# Mutating an antibody Fv against a Massilia BrnT family toxin

The surface covered by this antibody was a stretch of strands and loops on a BrnT family toxin from an unclassified Massilia, where a hydrophobic patch lay among acidic side chains and exposed backbone. Every structure and outcome here was computed, and nothing was measured.

Target: MLLWDENKRRQNLLSHGVDFALLEQSFGLPMQTEEDKTYAYGEQRLRSICWYYDRAVVVVWTPAGDDARIISSWKANHCETRKYLEEFSFPRSG

Starting Fv: VH: QVQLKESGPGLVAPSQSLSITCTVSGFSLTDFGVNWVRQPPGKGLEWLGMIYNRYLISYNSALKSRLSISKDNSKSQVFLKMNSLHTDDTARYYCAREYSFRSDYWGQGTTLTVSS VL: DIQMTQSPASLSASVGETVTITCRASGNIKNKVAWYQQKQGKSPQLLVYYASNLEDGVPSRFSGSGSGTQYSLKINSLQPEDFGSYYCQHHQGFTITFGGGTKLEIK

A model of the two together, with the target as the first chain:
Amino acid sequence: MLLWDENKRRQNLLSHGVDFALLEQSFGLPMQTEEDKTYAYGEQRLRSICWYYDRAVVVVWTPAGDDARIISSWKANHCETRKYLEEFSFPRSG
Amino acid sequence: QVQLKESGPGLVAPSQSLSITCTVSGFSLTDFGVNWVRQPPGKGLEWLGMIYNRYLISYNSALKSRLSISKDNSKSQVFLKMNSLHTDDTARYYCAREYSFRSDYWGQGTTLTVSS
Amino acid sequence: DIQMTQSPASLSASVGETVTITCRASGNIKNKVAWYQQKQGKSPQLLVYYASNLEDGVPSRFSGSGSGTQYSLKINSLQPEDFGSYYCQHHQGFTITFGGGTKLEIK
């Protein structure tokens, strides 16, 4: 299940056009995930390329037990989008 | 005391599927990842995949189309499934606890033989 | 994908000698390297993580070093219990690669 801070969700929607509440479907599709910084005991930030309706987005999140706490999300750049589509063989549209 | 133990079928025919269970104790699967690693007889270690969280599963790219890793946190079990077995899949299969860029505890491994 | 090349593939040495095993990556792996020992018929055991951190309980004669694309495991003053196989491991995000291994044999 996805978790977030409601104020951050609203700001992210206004600033980047990505609503955290709609990322549940994206997390049900293939994801390209890397560590966002050095992992240690405690919070680990992850950076995922996900599919969000008709485009790739970047999602920064952290594990919360078996759940995902969403920190931020924005539109993926051209290189990131191409890399995603090459790996998962999605038909390009739009 | 941290322990991992693999259990599997031992012998499987080619083209069939493998299912191996890793049962863990002494730690929670919500706090640690688990790696799957195999070792063909007389050869080196080959990483198969890792599950850390229900949204964070990664696979060896050469084997990804045949692999599926899942877990049941309440049973303290991690599952490895591999389809379309070949004789080259004969190996000892290990699960290992993953933590902070290292696999610190390993199971004893279970041997799979793929043979007619 | 980053490839790991481990050398030498085999090595003969005497008790008391110092040996070095090397892993070279095809790209910068930012110290995300671990080293494992595997004695025949046994599971791998962690020696070193994050390039240079010694795992608890591992003798201080083992040490790891390196940066960028080249990393090494050094074993000072070999003991009889040190003979076996050694593997480097690299993390790239949540993808793991093992080196091909080094068999360390008594001379």

Numbering runs sequentially along each chain, without an antibody scheme. Each mutant was built on, and compared with, the best design so far, called the template.

## 1. Heavy-chain positions 52 and 55

The first mutant changed heavy-chain Y to F at position 52 and Y to H at position 55, both in CDR-H2. Y52 had no steady contact, whereas Y55 hydrogen-bonded to the backbone of target M1 and lay against target L2, F27, W61, D67 and A68.

Predicted binding was greatly reduced, and no reliable pose emerged. Histidine probably filled that largely hydrophobic patch poorly, although position 52 may have contributed.

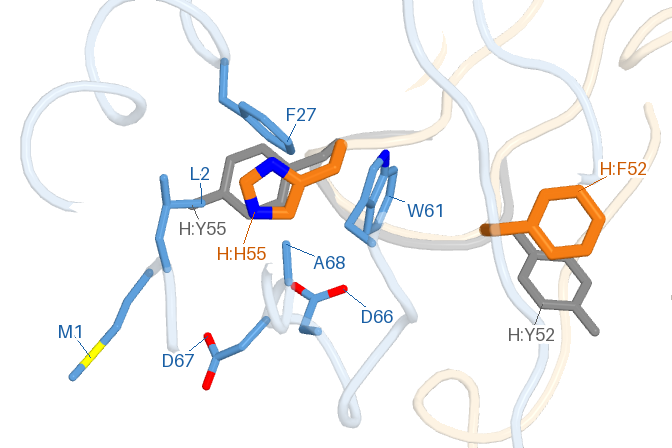
Heavy-chain Y to H at 55 and Y to F at 52, overlaid on the template pose near target M1, F27 and W61, with old side chains gray, new ones orange and target residues blue. These views use one predicted model apiece and draw its polar contacts as dashes; a bond that most other predictions lack is treated as absent in the text.

## 2. Heavy-chain 99 and light-chain 94

Heavy-chain Y to E at position 99 came with light-chain F to Y at position 94. The CDR-H3 tyrosine had no lasting contact; the CDR-L3 phenylalanine rested on target E35, Q44 and L46.

Predicted binding was essentially unchanged. The glutamate found no partner and the new tyrosine kept only L46, suggesting that the lost packing mattered little.

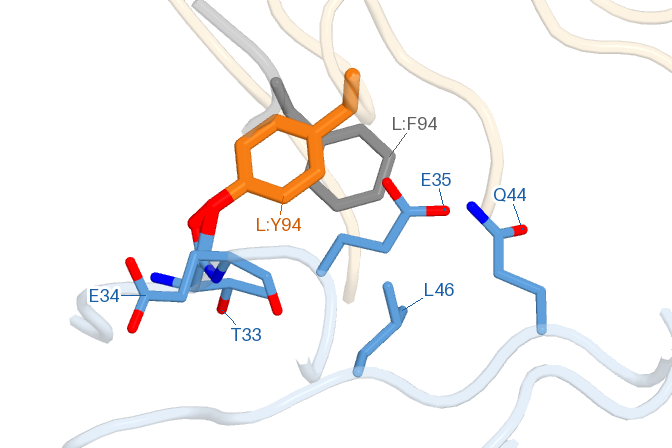
Light-chain F to Y at 94, beside target E35, Q44 and L46.

## 3. Heavy-chain positions 52 and 99

Two heavy-chain tyrosines without steady contacts were replaced: Y to R at position 52 and Y to L at position 99.

The mutant came out far behind in the prediction, with no trustworthy pose. The contacts did not explain this, though position 99 had tolerated glutamate, which cast suspicion on the arginine.

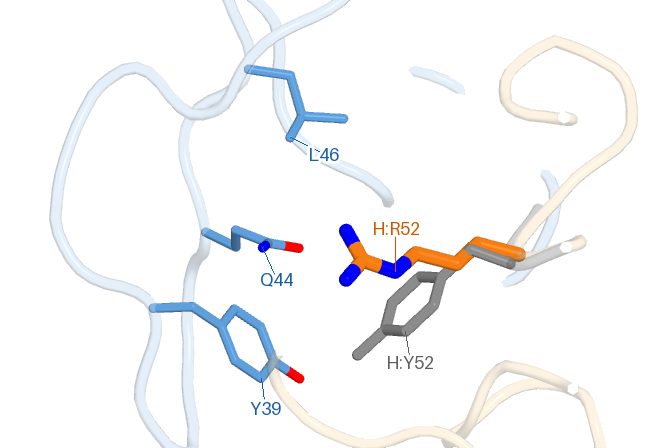
Heavy-chain Y to R at 52, overlaid on the template pose near target Y39, Q44 and L46.

## 4. Heavy-chain 100 and light-chain 55

Next came heavy-chain S to R at position 100 in CDR-H3 and light-chain E to A at position 55 in CDR-L2. Neither original residue held the target.

The modelled interface improved, and this became the template. The arginine formed a salt bridge with target E35 and a hydrogen bond to the backbone of target G42, while light-chain F94 traded target Q44 for E34. A long cation plausibly suited this acidic region, but removing the light-chain negative charge could also have helped, although the alanine made no contact.

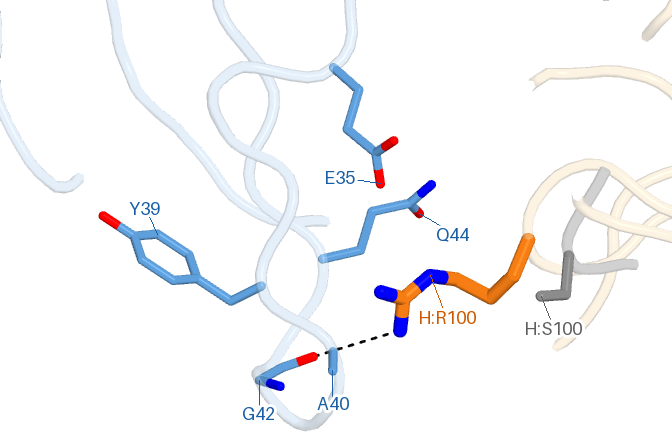
Heavy-chain S to R at 100, with target E35, Y39, G42 and Q44.

## 5. Heavy-chain 52 and light-chain 92

Heavy-chain Y to M at position 52 was paired with light-chain Q to K at position 92 in CDR-L3. The tyrosine now leaned on target P63; the glutamine had no partner.

Predicted affinity was higher, and both mutations were carried forward. Neither new residue made a steady contact, so the cause was unclear. Flexible methionine may have let CDR-H2 settle, or lysine may have complemented the target's acidity from a distance.

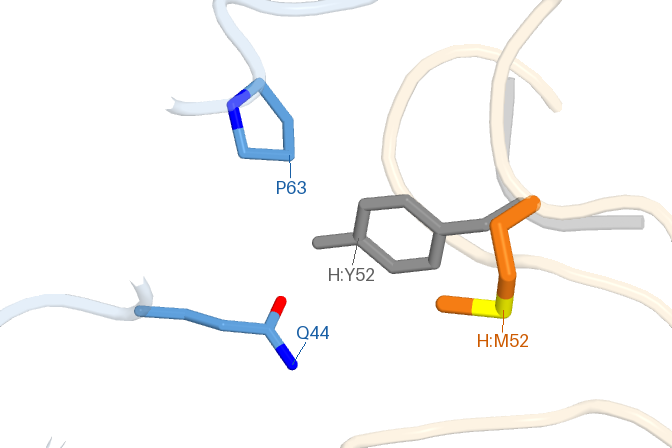
Heavy-chain Y to M at 52, near target Q44 and P63.

## 6. Heavy-chain 53 and light-chain 50

This mutant carried heavy-chain N to E at position 53 and light-chain Y to H at position 50. The asparagine hydrogen-bonded to the backbone of target G65, D66 and D67 and packed against D66; the tyrosine had no stable contact.

It ranked far lower and lacked a credible pose. Glutamate cannot donate those hydrogen bonds and would bring negative charge to an acidic loop, a likely double penalty.

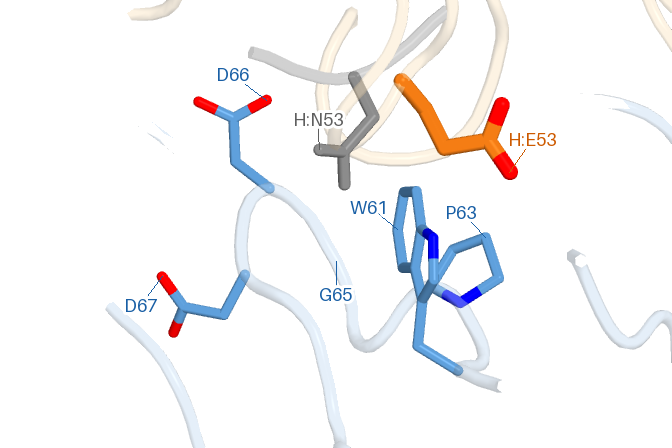
Heavy-chain N to E at 53, overlaid on the template pose beside target G65, D66 and D67.

## 7. Heavy-chain positions 54 and 100

The heavy chain received R to F at position 54 and R to M at position 100. R54 hydrogen-bonded to target D66 and formed a salt bridge with D67, while R100 by now only grazed target Q44.

The modelled interface deteriorated sharply, leaving no dependable pose. Losing two cations against an acidic surface was a plausible cause, though their shares could not be separated.

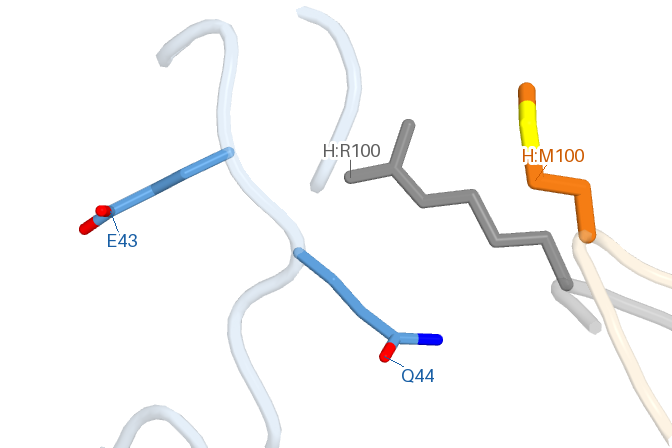
Heavy-chain R to M at 100, overlaid on the template pose near target E43 and Q44.

## 8. Heavy-chain positions 53 and 55

Here the heavy chain took N to I at position 53 and Y to I at position 55. The asparagine gripped the target's G65–D67 backbone, and the tyrosine covered the patch around target F27 and W61.

Predicted affinity was much lower, with no convincing placement. Isoleucine offers neither side-chain hydrogen bonds nor a broad ring, so both attachments probably suffered.

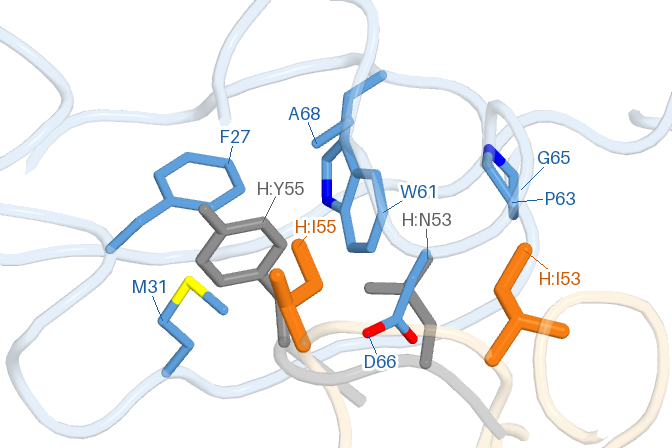
Heavy-chain Y to I at 55 and N to I at 53, overlaid on the template pose near target F27, W61, G65 and D66.

## 9. Heavy-chain positions 53 and 101

Heavy-chain N to G at position 53 removed the amide bonded to the target's G65–D67 loop, and F to K at position 101 replaced a CDR-H3 ring lying on target E35.

The pair ranked far lower, though a pose survived. Glycine merely brushed G65 and D66, and heavy-chain R54 lost its salt bridge to D67 while gaining contacts with D66. The lysine formed a salt bridge with E35, apparently too little to offset the loosened loop.

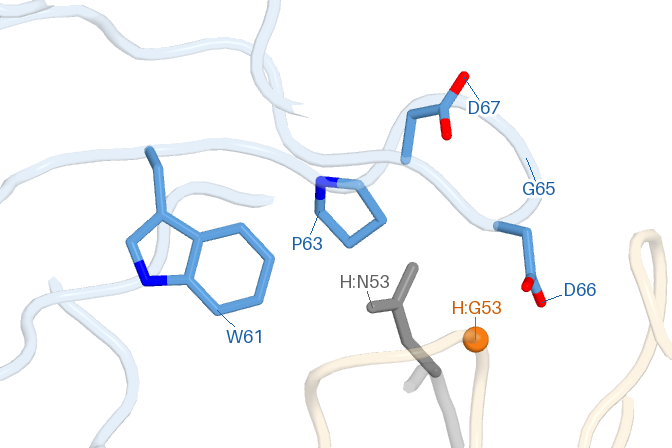
Heavy-chain N to G at 53, beside target G65, D66 and D67.

## 10. Heavy-chain 53 and light-chain 50

Heavy-chain N to V at position 53 accompanied light-chain Y to L at position 50. As before, only the asparagine had steady contacts, along the target's G65–D67 backbone.

Predicted binding was severely reduced, and the pose was uncertain. Valine approaches asparagine in size but lacks its amide, which pointed to hydrogen bonding as the requirement, without clearing the leucine.

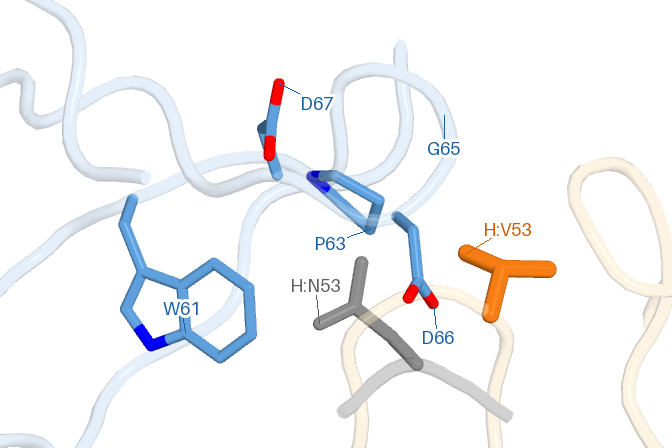
Heavy-chain N to V at 53, overlaid on the template pose near target G65, D66 and D67.

## 11. Heavy-chain positions 30 and 54

The heavy-chain mutations were T to F at position 30 in CDR-H1 and R to Y at position 54. The threonine skimmed target G65 and D66; the arginine engaged D66 and D67.

This mutant fell far behind in the prediction and had no reliable pose. Again an aromatic ring had displaced the charge facing the aspartates, and the phenylalanine may also have crowded the loop.

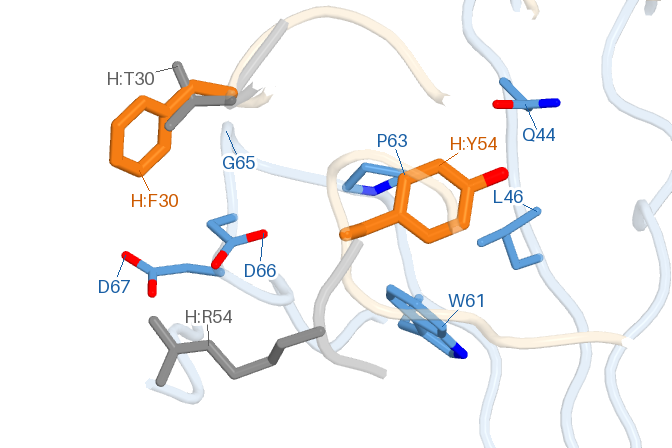
Heavy-chain R to Y at 54 and T to F at 30, overlaid on the template pose near target G65, D66 and D67.

## 12. Light-chain positions 30 and 95

The light chain received K to D at position 30 in CDR-L1 and T to P at position 95 in CDR-L3. Neither site touched the target consistently.

Predicted binding was improved, making this the template. The new residues also lacked contacts, but heavy-chain M52 reached target P63, and heavy-chain F101 gained target E34 and L46 as light-chain F94 released them. The effect seemed indirect, perhaps through proline reshaping CDR-L3.

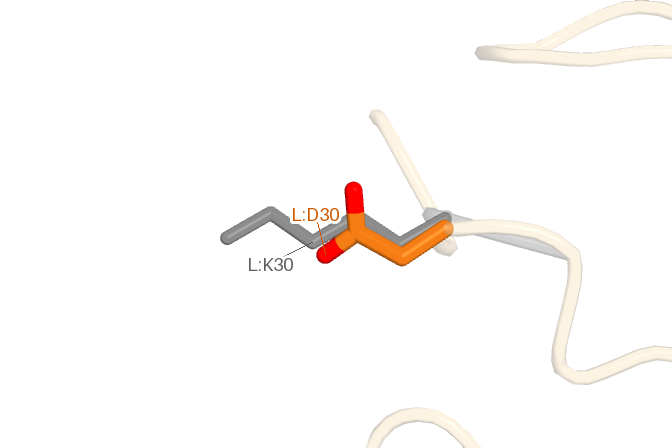
Light-chain K to D at 30, with the old binder overlaid on the new pose and no target residue close enough to draw.

## 13. Light-chain positions 33 and 93

Light-chain V to L at position 33 was combined with G to S at position 93. The valine had no target partner, and the glycine just reached target E34.

Predicted affinity stayed about level. Leucine made no contact and serine only skimmed E34, consistent with both sites being peripheral.

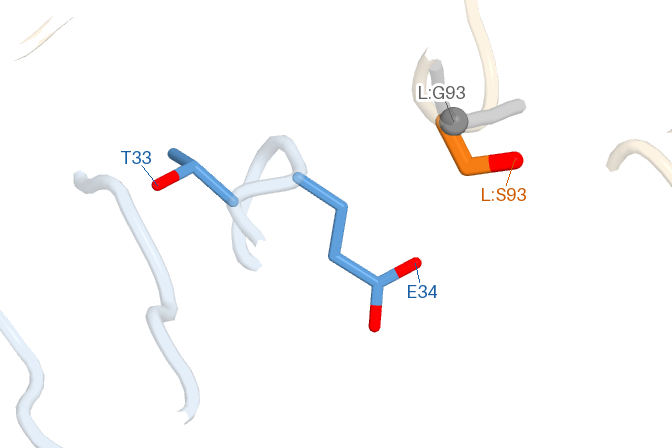
Light-chain G to S at 93, near target T33 and E34.

## 14. Heavy-chain 101 and light-chain 31

Heavy-chain F to L at position 101 came with light-chain N to G at position 31. The phenylalanine spanned target E34, E35 and L46; the asparagine had no steady contact.

The modelled interface deteriorated. Leucine held only E35, through packing and a backbone hydrogen bond, and light-chain Y50 lost a hydrogen bond it had been making to E35. Reduced packing, a looser CDR-L1, or both could have been responsible.

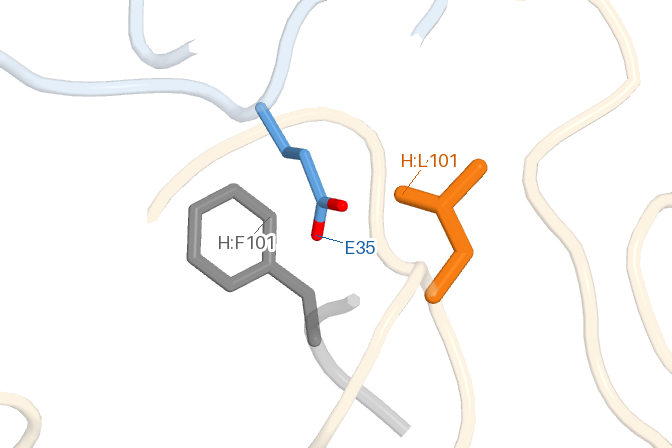
Heavy-chain F to L at 101 near target E35, with the old binder overlaid on the new pose.

## 15. Heavy-chain 32 and light-chain 94

Both heavy-chain position 32 and light-chain position 94 went from F to Y. The former had no contact, and the latter lightly touched target T33.

The ranking hardly moved. Light-chain Y94 packed against T33 and made a backbone hydrogen bond with it, heavy-chain Y32 stayed unengaged, and heavy-chain Y55 added contacts with target M1 and E24. Extra contacts did not guarantee a predicted gain.

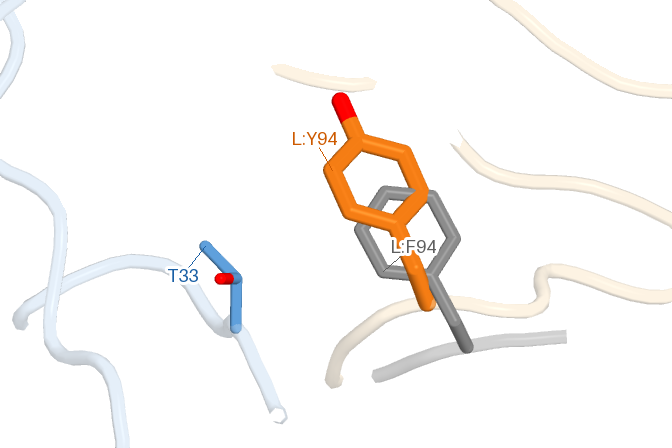
Light-chain F to Y at 94, beside target T33.

## 16. Heavy-chain 101 and light-chain 32

Heavy-chain F to L at position 101 returned, now with light-chain K to S at position 32. The ring covered target E34, E35 and L46, and the lysine hydrogen-bonded to the E35 backbone.

Predicted binding was about unchanged. Both replacements made only glancing contacts, but light-chain D30 gained a backbone hydrogen bond to target K37, and heavy-chain Y55 added target M1 packing and an E24 hydrogen bond. These may have compensated; either way, leucine alone could not be blamed for mutant 14.

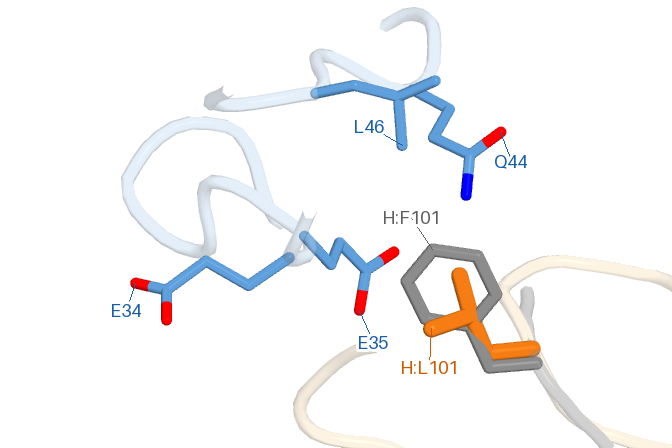
Heavy-chain F to L at 101, with target E34, E35, Q44 and L46.

## 17. Heavy-chain positions 53 and 100

The heavy chain took N to K at position 53 and R to H at position 100. The asparagine bonded to the backbone of target G65 and D67; the arginine bonded to that of target Y39 and G42 and lay against Q44.

Predicted affinity was far lower, without a credible pose. Lysine was probably too long to mimic asparagine despite its favorable charge, and histidine too short to replace arginine.

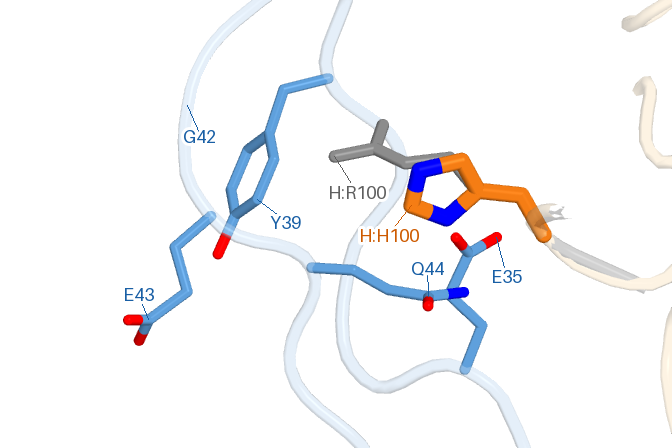
Heavy-chain R to H at 100, overlaid on the template pose near target Y39, G42 and Q44.

## 18. Heavy-chain 101 and light-chain 94

Heavy-chain F to R at position 101 was paired with light-chain F to W at position 94. The first ring rested on target E34, E35 and L46, and the second grazed target T33.

The mutant came out behind in the prediction. Arginine kept E34 and E35 and added a salt bridge to E35, but left L46, which tryptophan contacted along with T33. Burying a charge may have cost more than the bridge returned, or tryptophan may have been too bulky.

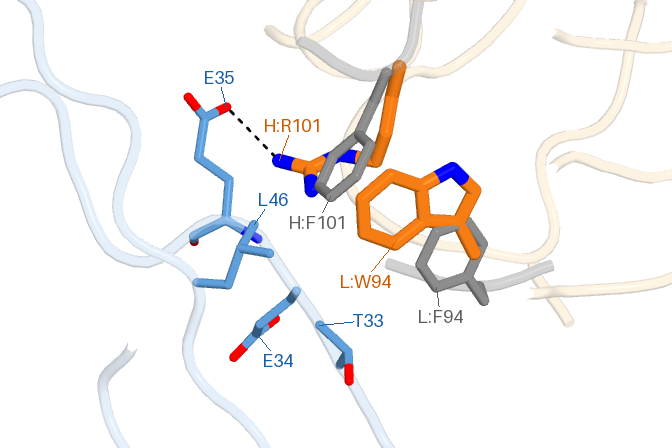
Heavy-chain F to R at 101 and light-chain F to W at 94, with target T33, E34, E35 and L46.

## The best design and what the target wants

Mutant 12 was the best overall, ranking far above the start with a moderately confident predicted interface. It carried heavy-chain M52 and R100 and light-chain D30, A55, K92 and P95.

Final Fv: VH: QVQLKESGPGLVAPSQSLSITCTVSGFSLTDFGVNWVRQPPGKGLEWLGMIMNRYLISYNSALKSRLSISKDNSKSQVFLKMNSLHTDDTARYYCAREYRFRSDYWGQGTTLTVSS VL: DIQMTQSPASLSASVGETVTITCRASGNIDNKVAWYQQKQGKSPQLLVYYASNLADGVPSRFSGSGSGTQYSLKINSLQPEDFGSYYCQHHKGFPITFGGGTKLEIK

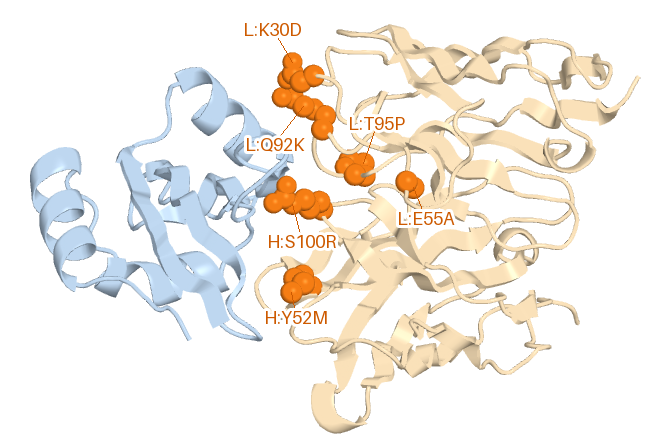
The final complex, with the target pale blue, the binder pale orange and side chains that differ from the start as orange spheres.

Because mutations came in pairs, individual preferences remained inferences. The predictions favored a CDR-H2 anchor on the heavy chain: a compact amide at 53 for the target's G65–D67 backbone, arginine at 54 for D67, and tyrosine at 55 for the patch around L2, F27 and W61. Every mutant that disturbed these ranked far lower. Flexible methionine suited heavy-chain 52 near target P63, while heavy-chain L56 covered target T33 and framework K71 and N73 held target D66.

In CDR-H3, the predictions favored arginine at 100, reaching the backbone of target Y39 and G42, and a hydrophobic side chain at 101, with phenylalanine covering target E34, E35 and L46. Light-chain K32 and Y50 added hydrogen bonds to E35, although the lysine seemed replaceable. The changes to avoid were replacing the CDR-H2 anchor, giving up either heavy-chain arginine, and trading the ring at 101 for a charge merely to gain a salt bridge.